A threonine on a helix, flanked by small neighbours and close to a proline-bearing loop, marks the site we are considering. It belongs to our target, a nuclear transport factor 2 family protein from Alphaproteobacteria, and the binder is a 119-residue nanobody. Every structure and every effect on binding here is a computed, presumably reasonable guess, and none has been measured.

The target sequence is: MTTADLAERFLRALETRDVEQIIPLWNDNGVMEFPYVPEGSPSRFEGVDAIRTTLASAFVQRTMMSFFDVTSYQAVDPNFAFVEFKGDMTLQSGAPYNNTYIAKVEARDGKLIHFKEFFNPLVDLAAGNPREAENQ

The starting nanobody is: EVQLVESGGGVVQPGGSLRLSCAASGSTSGIWVMAWYRQAPGKQRELVALINNGGLTDSADSVKGRFTISRVNAKDTVYLQMNSLRPEDTALYYCYMQTIRGGTVHTYWGQGTLVTVSS

Predicted starting complex, target first:
Amino acid sequence: MTTADLAERFLRALETRDVEQIIPLWNDNGVMEFPYVPEGSPSRFEGVDAIRTTLASAFVQRTMMSFFDVTSYQAVDPNFAFVEFKGDMTLQSGAPYNNTYIAKVEARDGKLIHFKEFFNPLVDLAAGNPREAENQ
Amino acid sequence: EVQLVESGGGVVQPGGSLRLSCAASGSTSGIWVMAWYRQAPGKQRELVALINNGGLTDSADSVKGRFTISRVNAKDTVYLQMNSLRPEDTALYYCYMQTIRGGTVHTYWGQGTLVTVSS
Repeated sequence: MTTADLAERFLRALETRDVEQIIPLWNDNGVMEFPYVPEGSPSRFEGVDAIRTTLASAFVQRTMMSFFDVTSYQAVDPNFAFVEFKGDMTLQSGAPYNNTYIAKVEARDGKLIHFKEFFNPLVDLAAGNPREAENQ
Repeated sequence: EVQLVESGGGVVQPGGSLRLSCAASGSTSGIWVMAWYRQAPGKQRELVALINNGGLTDSADSVKGRFTISRVNAKDTVYLQMNSLRPEDTALYYCYMQTIRGGTVHTYWGQGTLVTVSS
């Protein structure tokens, strides 16, 4: 299974919104990272427990979550891939949340060790930013 | 620099109830997520329930409908109301917290409180 194949498998697991189907794809020391997150929101989650908690929190904010236009690019280094994808999501409010993404994916021992996701933060701000700190 | 102190564990009969508390102290600004994990002997630690900074909650399928997480907004305290307890709920229950300071995520664990469900 290539790193690109693992990345696509992770995206399909995310659509289940069930962290227990997702966590087996991760190394225990994995890192999930969001470099474009607006200020005041977390950009980096280290370790499988932090990843589990963050994903579970994200799923509770959504009633529907799917990805489409998924295109993967396997790097010359077999441990790396890039994936472009689009999201079709519905927030708890009933409002749509439809972002566009590219992610740099790193695998170790057939599992995810680093997933660095770049999304459009203007979409987040327009949607009322579901990642805002409690003071907002 | 955050300290988490759990309380409320104990021995209870099947079908009984307990309320766990977790008090946070220290540099507690920027709370992002608070959660309860548990670990039974010989098993992996599992997420039981969470509450995010917007007040939305979720719980594991194994406890859904029986356990409720809540938070008092004016205090750095989270609760886990545990109803209809079963022997398989016997575990060490840990408080877990994520905070954000300057975009950096900090995670903290309590030392745990023991819940034993037996007759």

Numbering runs sequentially along each chain, without an antibody scheme. Substitutions are always in the binder, and each mutant is compared with the best design so far, the incumbent. At the start, the binder's Val33, Tyr37 and Tyr96 gather around that threonine, target Thr53, while CDR2 lies further along the helix and CDR3 reaches the loop around target Pro42.

Can you tell me how binding shifts, if at all, with p.Trp32Tyr in CDR1? It is predicted to shift upward. Tryptophan rests against target Pro42 and Arg131, whereas tyrosine keeps Pro42 and trades Arg131 for Phe45 and Ala133. The smaller ring may settle more easily among these nonpolar groups. This mutant becomes the incumbent.

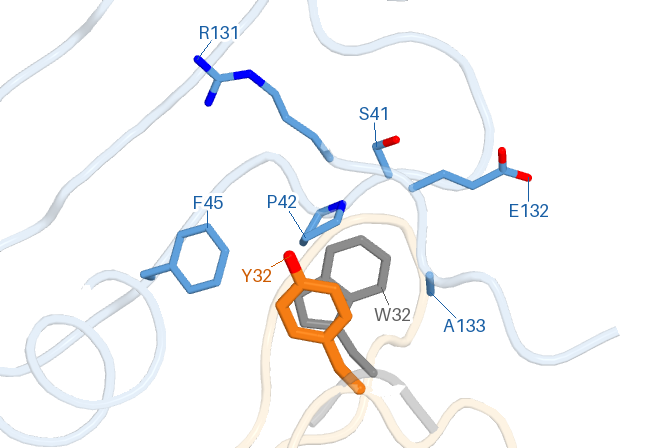
Here is p.Trp32Tyr, old side chain gray and new one orange, with target residues including Pro42, Phe45, Arg131 and Ala133 in blue. Throughout, dashed lines are the polar contacts of just the one model drawn; the discussion ignores those that don't recur across predictions.

How would you describe binding with p.Gly54Leu in CDR2 and p.Thr107Gln in CDR3? The mutant is predicted to bind more tightly than the incumbent. Leucine meets target Gln61, where glycine has no steady partner. Threonine only grazes target Ala50, but the longer glutamine lies against it and hydrogen-bonds to the backbone of target Glu46. Elsewhere, binder Arg45 gains a salt bridge to target Asp49, and binder Asn52 a hydrogen bond to target Ser57. Added reach plausibly helps, though we cannot divide the credit. Both substitutions are kept.

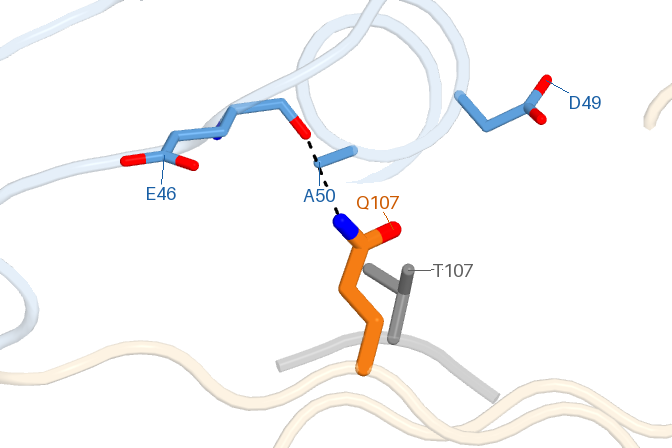
The p.Thr107Gln substitution appears with target Glu46, Asp49 and Ala50.

How does p.Tyr96Phe in CDR3 alter the interaction? The modelled interaction is diminished. Either ring sits against target Thr53, but binder Gln107 loses its contacts with target Glu46 and Ala50. The missing hydroxyl may help organize this neighbourhood, although it shows no hydrogen bond to the target. Tyrosine stays.

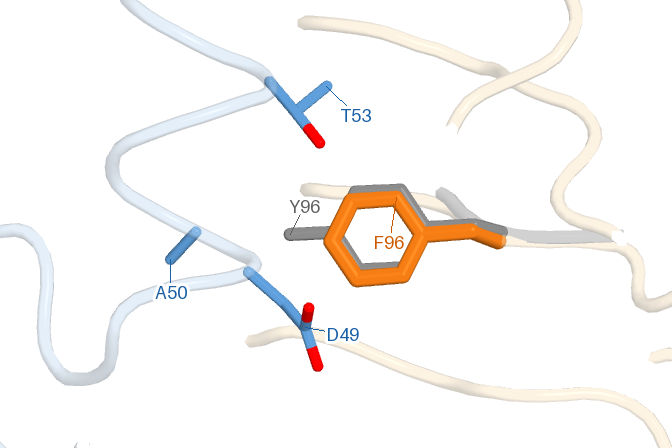
The p.Tyr96Phe substitution appears with target Asp49, Ala50 and Thr53.

Suppose I claim that p.Tyr32Val in CDR1 with p.Gly103Leu in CDR3 makes a better binder: do you agree? You should disagree, as it is predicted to bind far worse. The nanobody docks differently. Residue 32 leaves target Pro42, Phe45 and Ala133 for Gln61. Residue 103 gives up its backbone hydrogen bonds to target Ser43, bonding instead to Arg62 and Glu117 and lying against Phe67, Phe85 and Tyr101. Losing the ring or exposing a greasy leucine could drive the move, and neither substitution is kept.

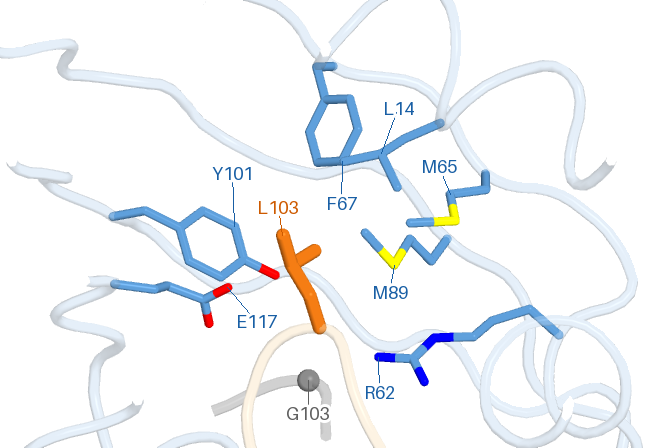
With the old binder laid onto the new pose, p.Gly103Leu appears with target Arg62, Phe67, Tyr101 and Glu117.

Which way does binding shift, if at all, with p.Ala35Pro in CDR1 and p.Tyr96Asn? The prediction shifts steeply downward. Proline presses on target Thr53, which alanine only brushes, but the short asparagine loses tyrosine's hold there. Binder Gln98 switches a hydrogen bond from the backbone of target Ala50 to Thr53. A gap left by the ring, or a strand strained by proline, could be responsible. The incumbent stands.

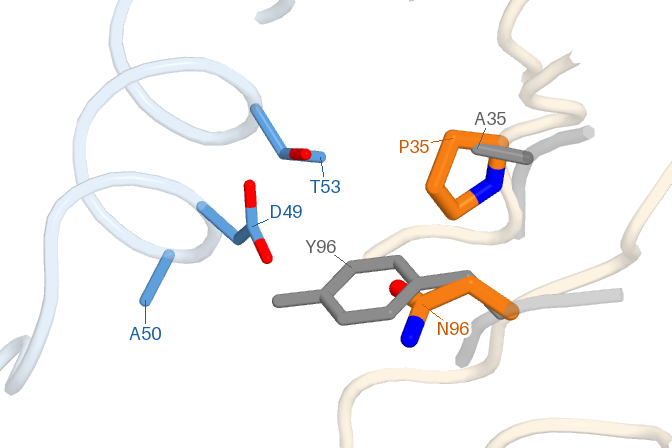
Both p.Tyr96Asn and p.Ala35Pro appear with target Asp49, Ala50 and Thr53.

How does the CDR3 mutant p.Ile100Tyr compare with the incumbent? It is expected to bind about as well. Tyrosine retains isoleucine's contacts with target Pro42 and Ala133 and adds Gly40 and Ser41, while binder Leu56 parts from target Gln92. Covering more surface need not bring an advantage, and isoleucine remains.

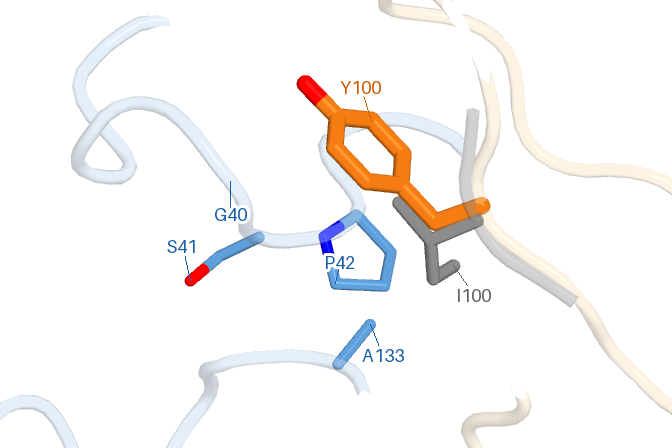
The p.Ile100Tyr substitution appears with target Gly40, Ser41, Pro42 and Ala133.

What do p.Ile31Tyr in CDR1 and p.Leu50Thr in CDR2 do to the interaction? The computed interaction is greatly diminished. Residue 31 loses its main-chain hydrogen bond with target Glu134. Leucine at 50 covers target Ala56 and Ser57, whereas the shorter, more polar threonine only skims Thr53 and Ala56. Binder Leu54 also leaves target Gln61. Either substitution could be at fault, and both are dropped.

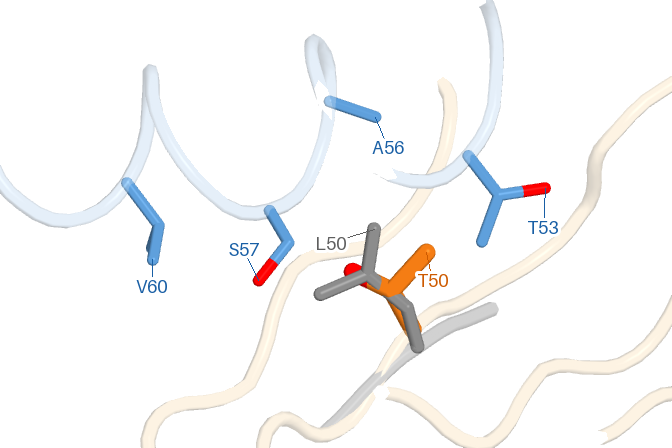
The p.Leu50Thr substitution appears with target Thr53, Ala56, Ser57 and Val60.

Would you agree that p.Tyr96Trp improves on the incumbent? The prediction disagrees, with far worse binding. Tryptophan keeps target Thr53 and adds Ala50, but binder Gln107 loses its contact with that alanine, and binder Tyr37 comes away from target Arg52. The larger ring seems to crowd its own neighbours, so tyrosine stays.

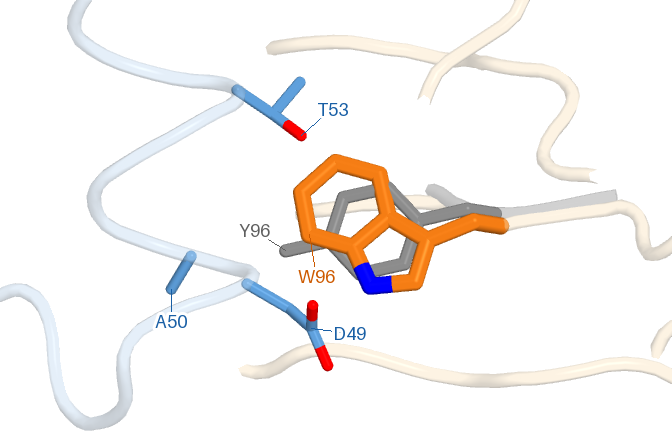
The p.Tyr96Trp substitution appears with target Asp49, Ala50 and Thr53.

Can you say whether binding shifts with p.Asn52Asp in CDR2 and p.Val105Met in CDR3? Predicted binding shifts downward. Residue 52, now charged, hydrogen-bonds to target Gln61 instead of Ser57. Valine touches target Pro42, Arg44 and Phe45, but the flexible methionine keeps only Phe45. The whole nanobody slips, and target Glu134 loses its backbone bond with binder Ile31 and its salt bridge with binder Arg71. Either substitution might start the slip, and neither is retained.

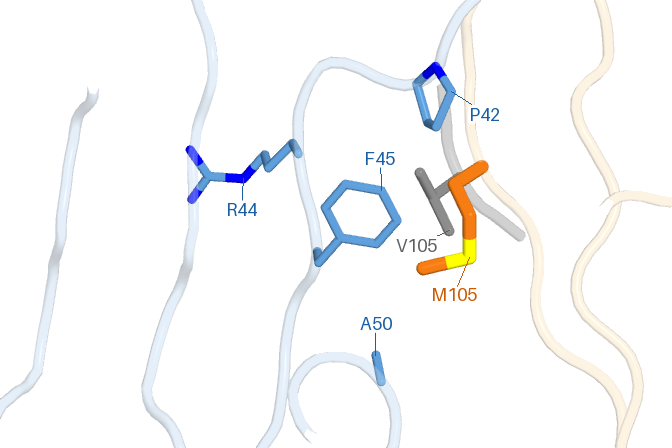
The p.Val105Met substitution appears with target Pro42, Arg44, Phe45 and Ala50.

How would you expect a mutant with p.Val33Ile in CDR1 and p.Gly103Arg in CDR3 to bind? It is modelled as binding more tightly than the incumbent. Isoleucine keeps valine's contact with target Thr53 and extends to Ser57. Arginine preserves glycine's backbone bonds to target Ser43, lies along Val37, Pro38, Glu39 and Ser43, and hydrogen-bonds to the backbone of Pro35. A long, positive side chain plausibly suits a loop offering carbonyls and a glutamate, though neither substitution is tested alone. Some contacts lapse, including binder Val105 with target Arg44, but this mutant becomes the incumbent.

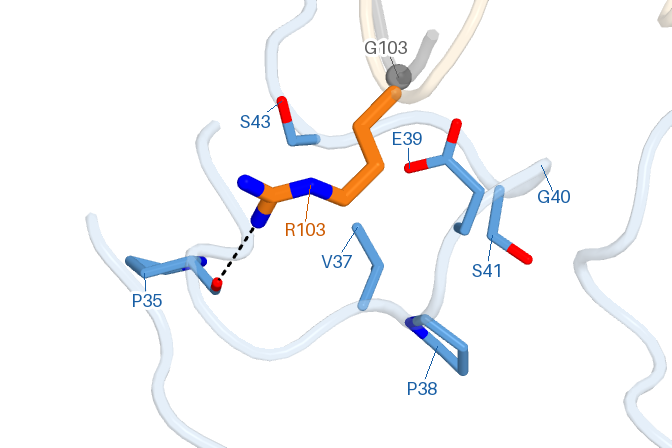
The p.Gly103Arg substitution appears with target Pro35, Val37, Pro38, Glu39 and Ser43.

What does p.Tyr96Pro do to the interaction? It diminishes the predicted interaction. Proline loses target Thr53 and finds no steady replacement. Binder Arg103 picks up bonds to the backbone of target Ser41 and Arg44, while CDR1 lets go of target Arg131, Ala133 and Glu134. The gains apparently fail to cover the losses, and the incumbent stands.

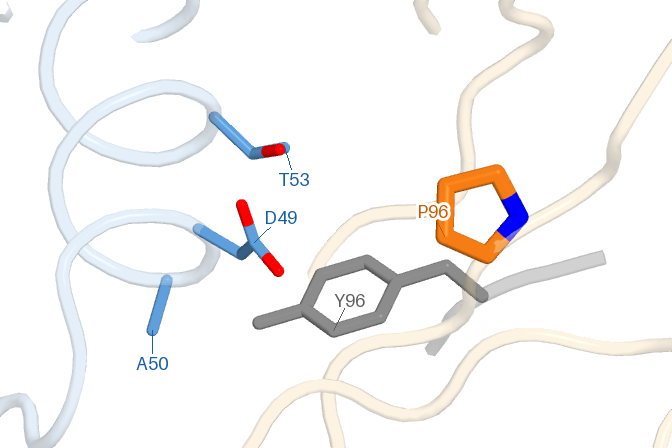
The p.Tyr96Pro substitution appears with target Asp49, Ala50 and Thr53.

If I say that p.Gly30Ile in CDR1 with p.Tyr96Glu gives a better binder, do you agree? Disagree, because computed binding is far worse. Isoleucine settles on target Ala133, which glycine hardly reaches, and glutamate adds a hydrogen bond to its contact with target Thr53. Yet binder Ile31, Tyr32 and Tyr37 lose target Glu134, Arg131 and Asp49, respectively. Burying a negative charge near that aspartate may be costly, though the isoleucine could share the blame. Both are discarded.

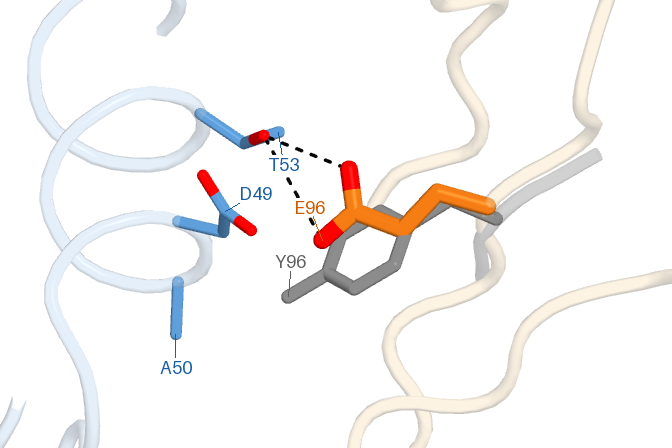
The p.Tyr96Glu substitution appears with target Asp49, Ala50 and Thr53.

Where does binding go, if anywhere, with p.Leu50Ser and p.Gln107Pro? It is predicted to fall sharply. The nanobody adopts another orientation, in which residue 50 has left target Ala56 and Ser57 and merely grazes Pro42. Proline cannot donate glutamine's hydrogen bond to target Glu46, and the Ala50 contact goes too. Separate footholds disappear together, so we cannot say which matters more. The incumbent is unchanged.

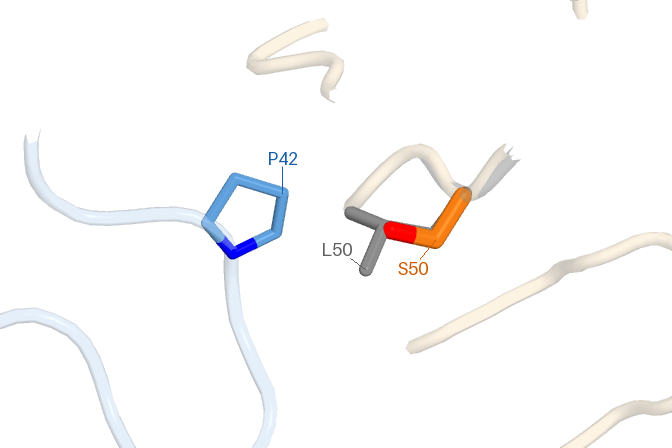
With the old binder laid onto the new pose, p.Leu50Ser appears with target Pro42.

How does a mutant carrying p.Leu54Val and p.Tyr96Met compare with the incumbent? It is expected to bind much more weakly. The shorter valine loses target Gln61 and only brushes Glu134. Methionine still meets target Thr53, but binder Tyr32 leaves target Pro42 and Phe45, and binder Ile31 loses its backbone bond. The disturbance seems to spread to CDR1, from either substitution or both, and neither is kept.

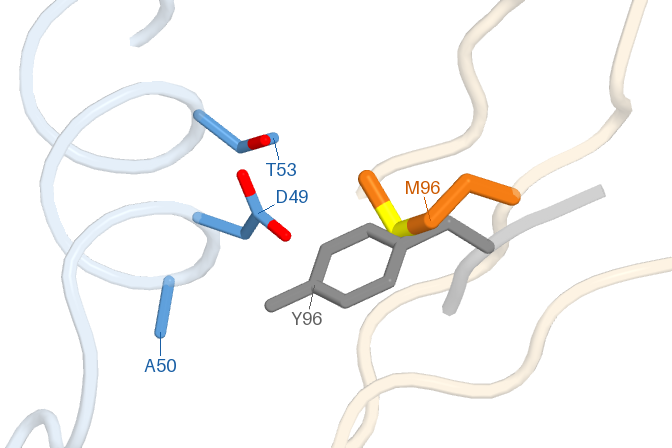
The p.Tyr96Met substitution appears with target Asp49, Ala50 and Thr53.

How does p.Leu50Thr on its own alter the interaction? The predicted interaction is greatly diminished. Leucine lies over target Ala56 and Ser57, but with threonine the nanobody cannot be placed reliably, so there are no new contacts to interpret. This substitution suffices for a large loss without p.Ile31Tyr, suggesting that leucine's nonpolar reach helps seat the binder on the helix. Leucine stays.

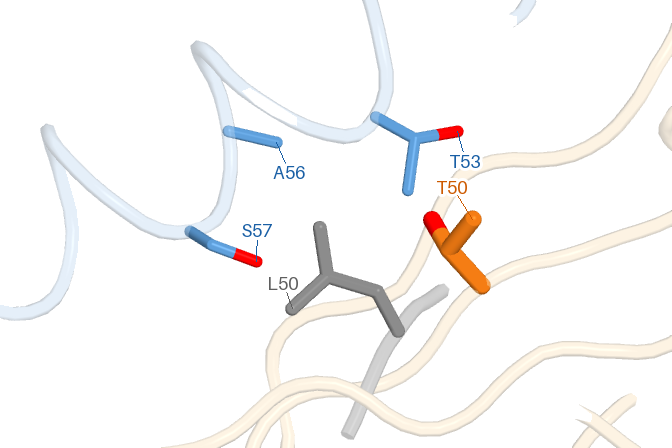
The p.Leu50Thr substitution appears with target Thr53, Ala56 and Ser57.

The best design overall therefore carries p.Trp32Tyr, p.Val33Ile, p.Gly54Leu, p.Gly103Arg and p.Thr107Gln. It is predicted to bind far better than the starting nanobody, and its interface is modelled with confidence.

Its sequence is: EVQLVESGGGVVQPGGSLRLSCAASGSTSGIYIMAWYRQAPGKQRELVALINNLGLTDSADSVKGRFTISRVNAKDTVYLQMNSLRPEDTALYYCYMQTIRGRTVHQYWGQGTLVTVSS

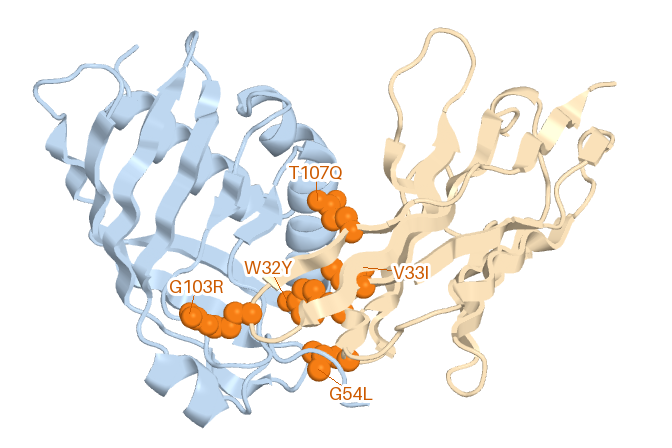
The whole final complex shows the target in pale blue and the binder in pale orange, with side chains that differ from the start as orange spheres.

What, then, does this target want from a binder? Along its helix, the predictions favor binder Tyr96 against target Thr53, binder Tyr37 hydrogen-bonding to the same threonine, and a leucine at 50 over target Ala56 and Ser57. Against target Pro42 and Phe45, they prefer tyrosine to tryptophan at binder position 32. With less certainty, since these substitutions arrive in pairs, they favor aliphatic side chains at 33 and 54, a long hydrogen-bond donor at 107 to reach the backbone of target Glu46, and an arginine at 103 that follows the target's loop while keeping its backbone paired with Ser43.

The predictions discourage small polar residues at binder position 50 and every replacement tried at 96, even the closely related phenylalanine. They also tend to disfavor mutants that move the nanobody or pull CDR1 away from target Glu134. Extra reach is favored chiefly when the pose and its existing anchors survive.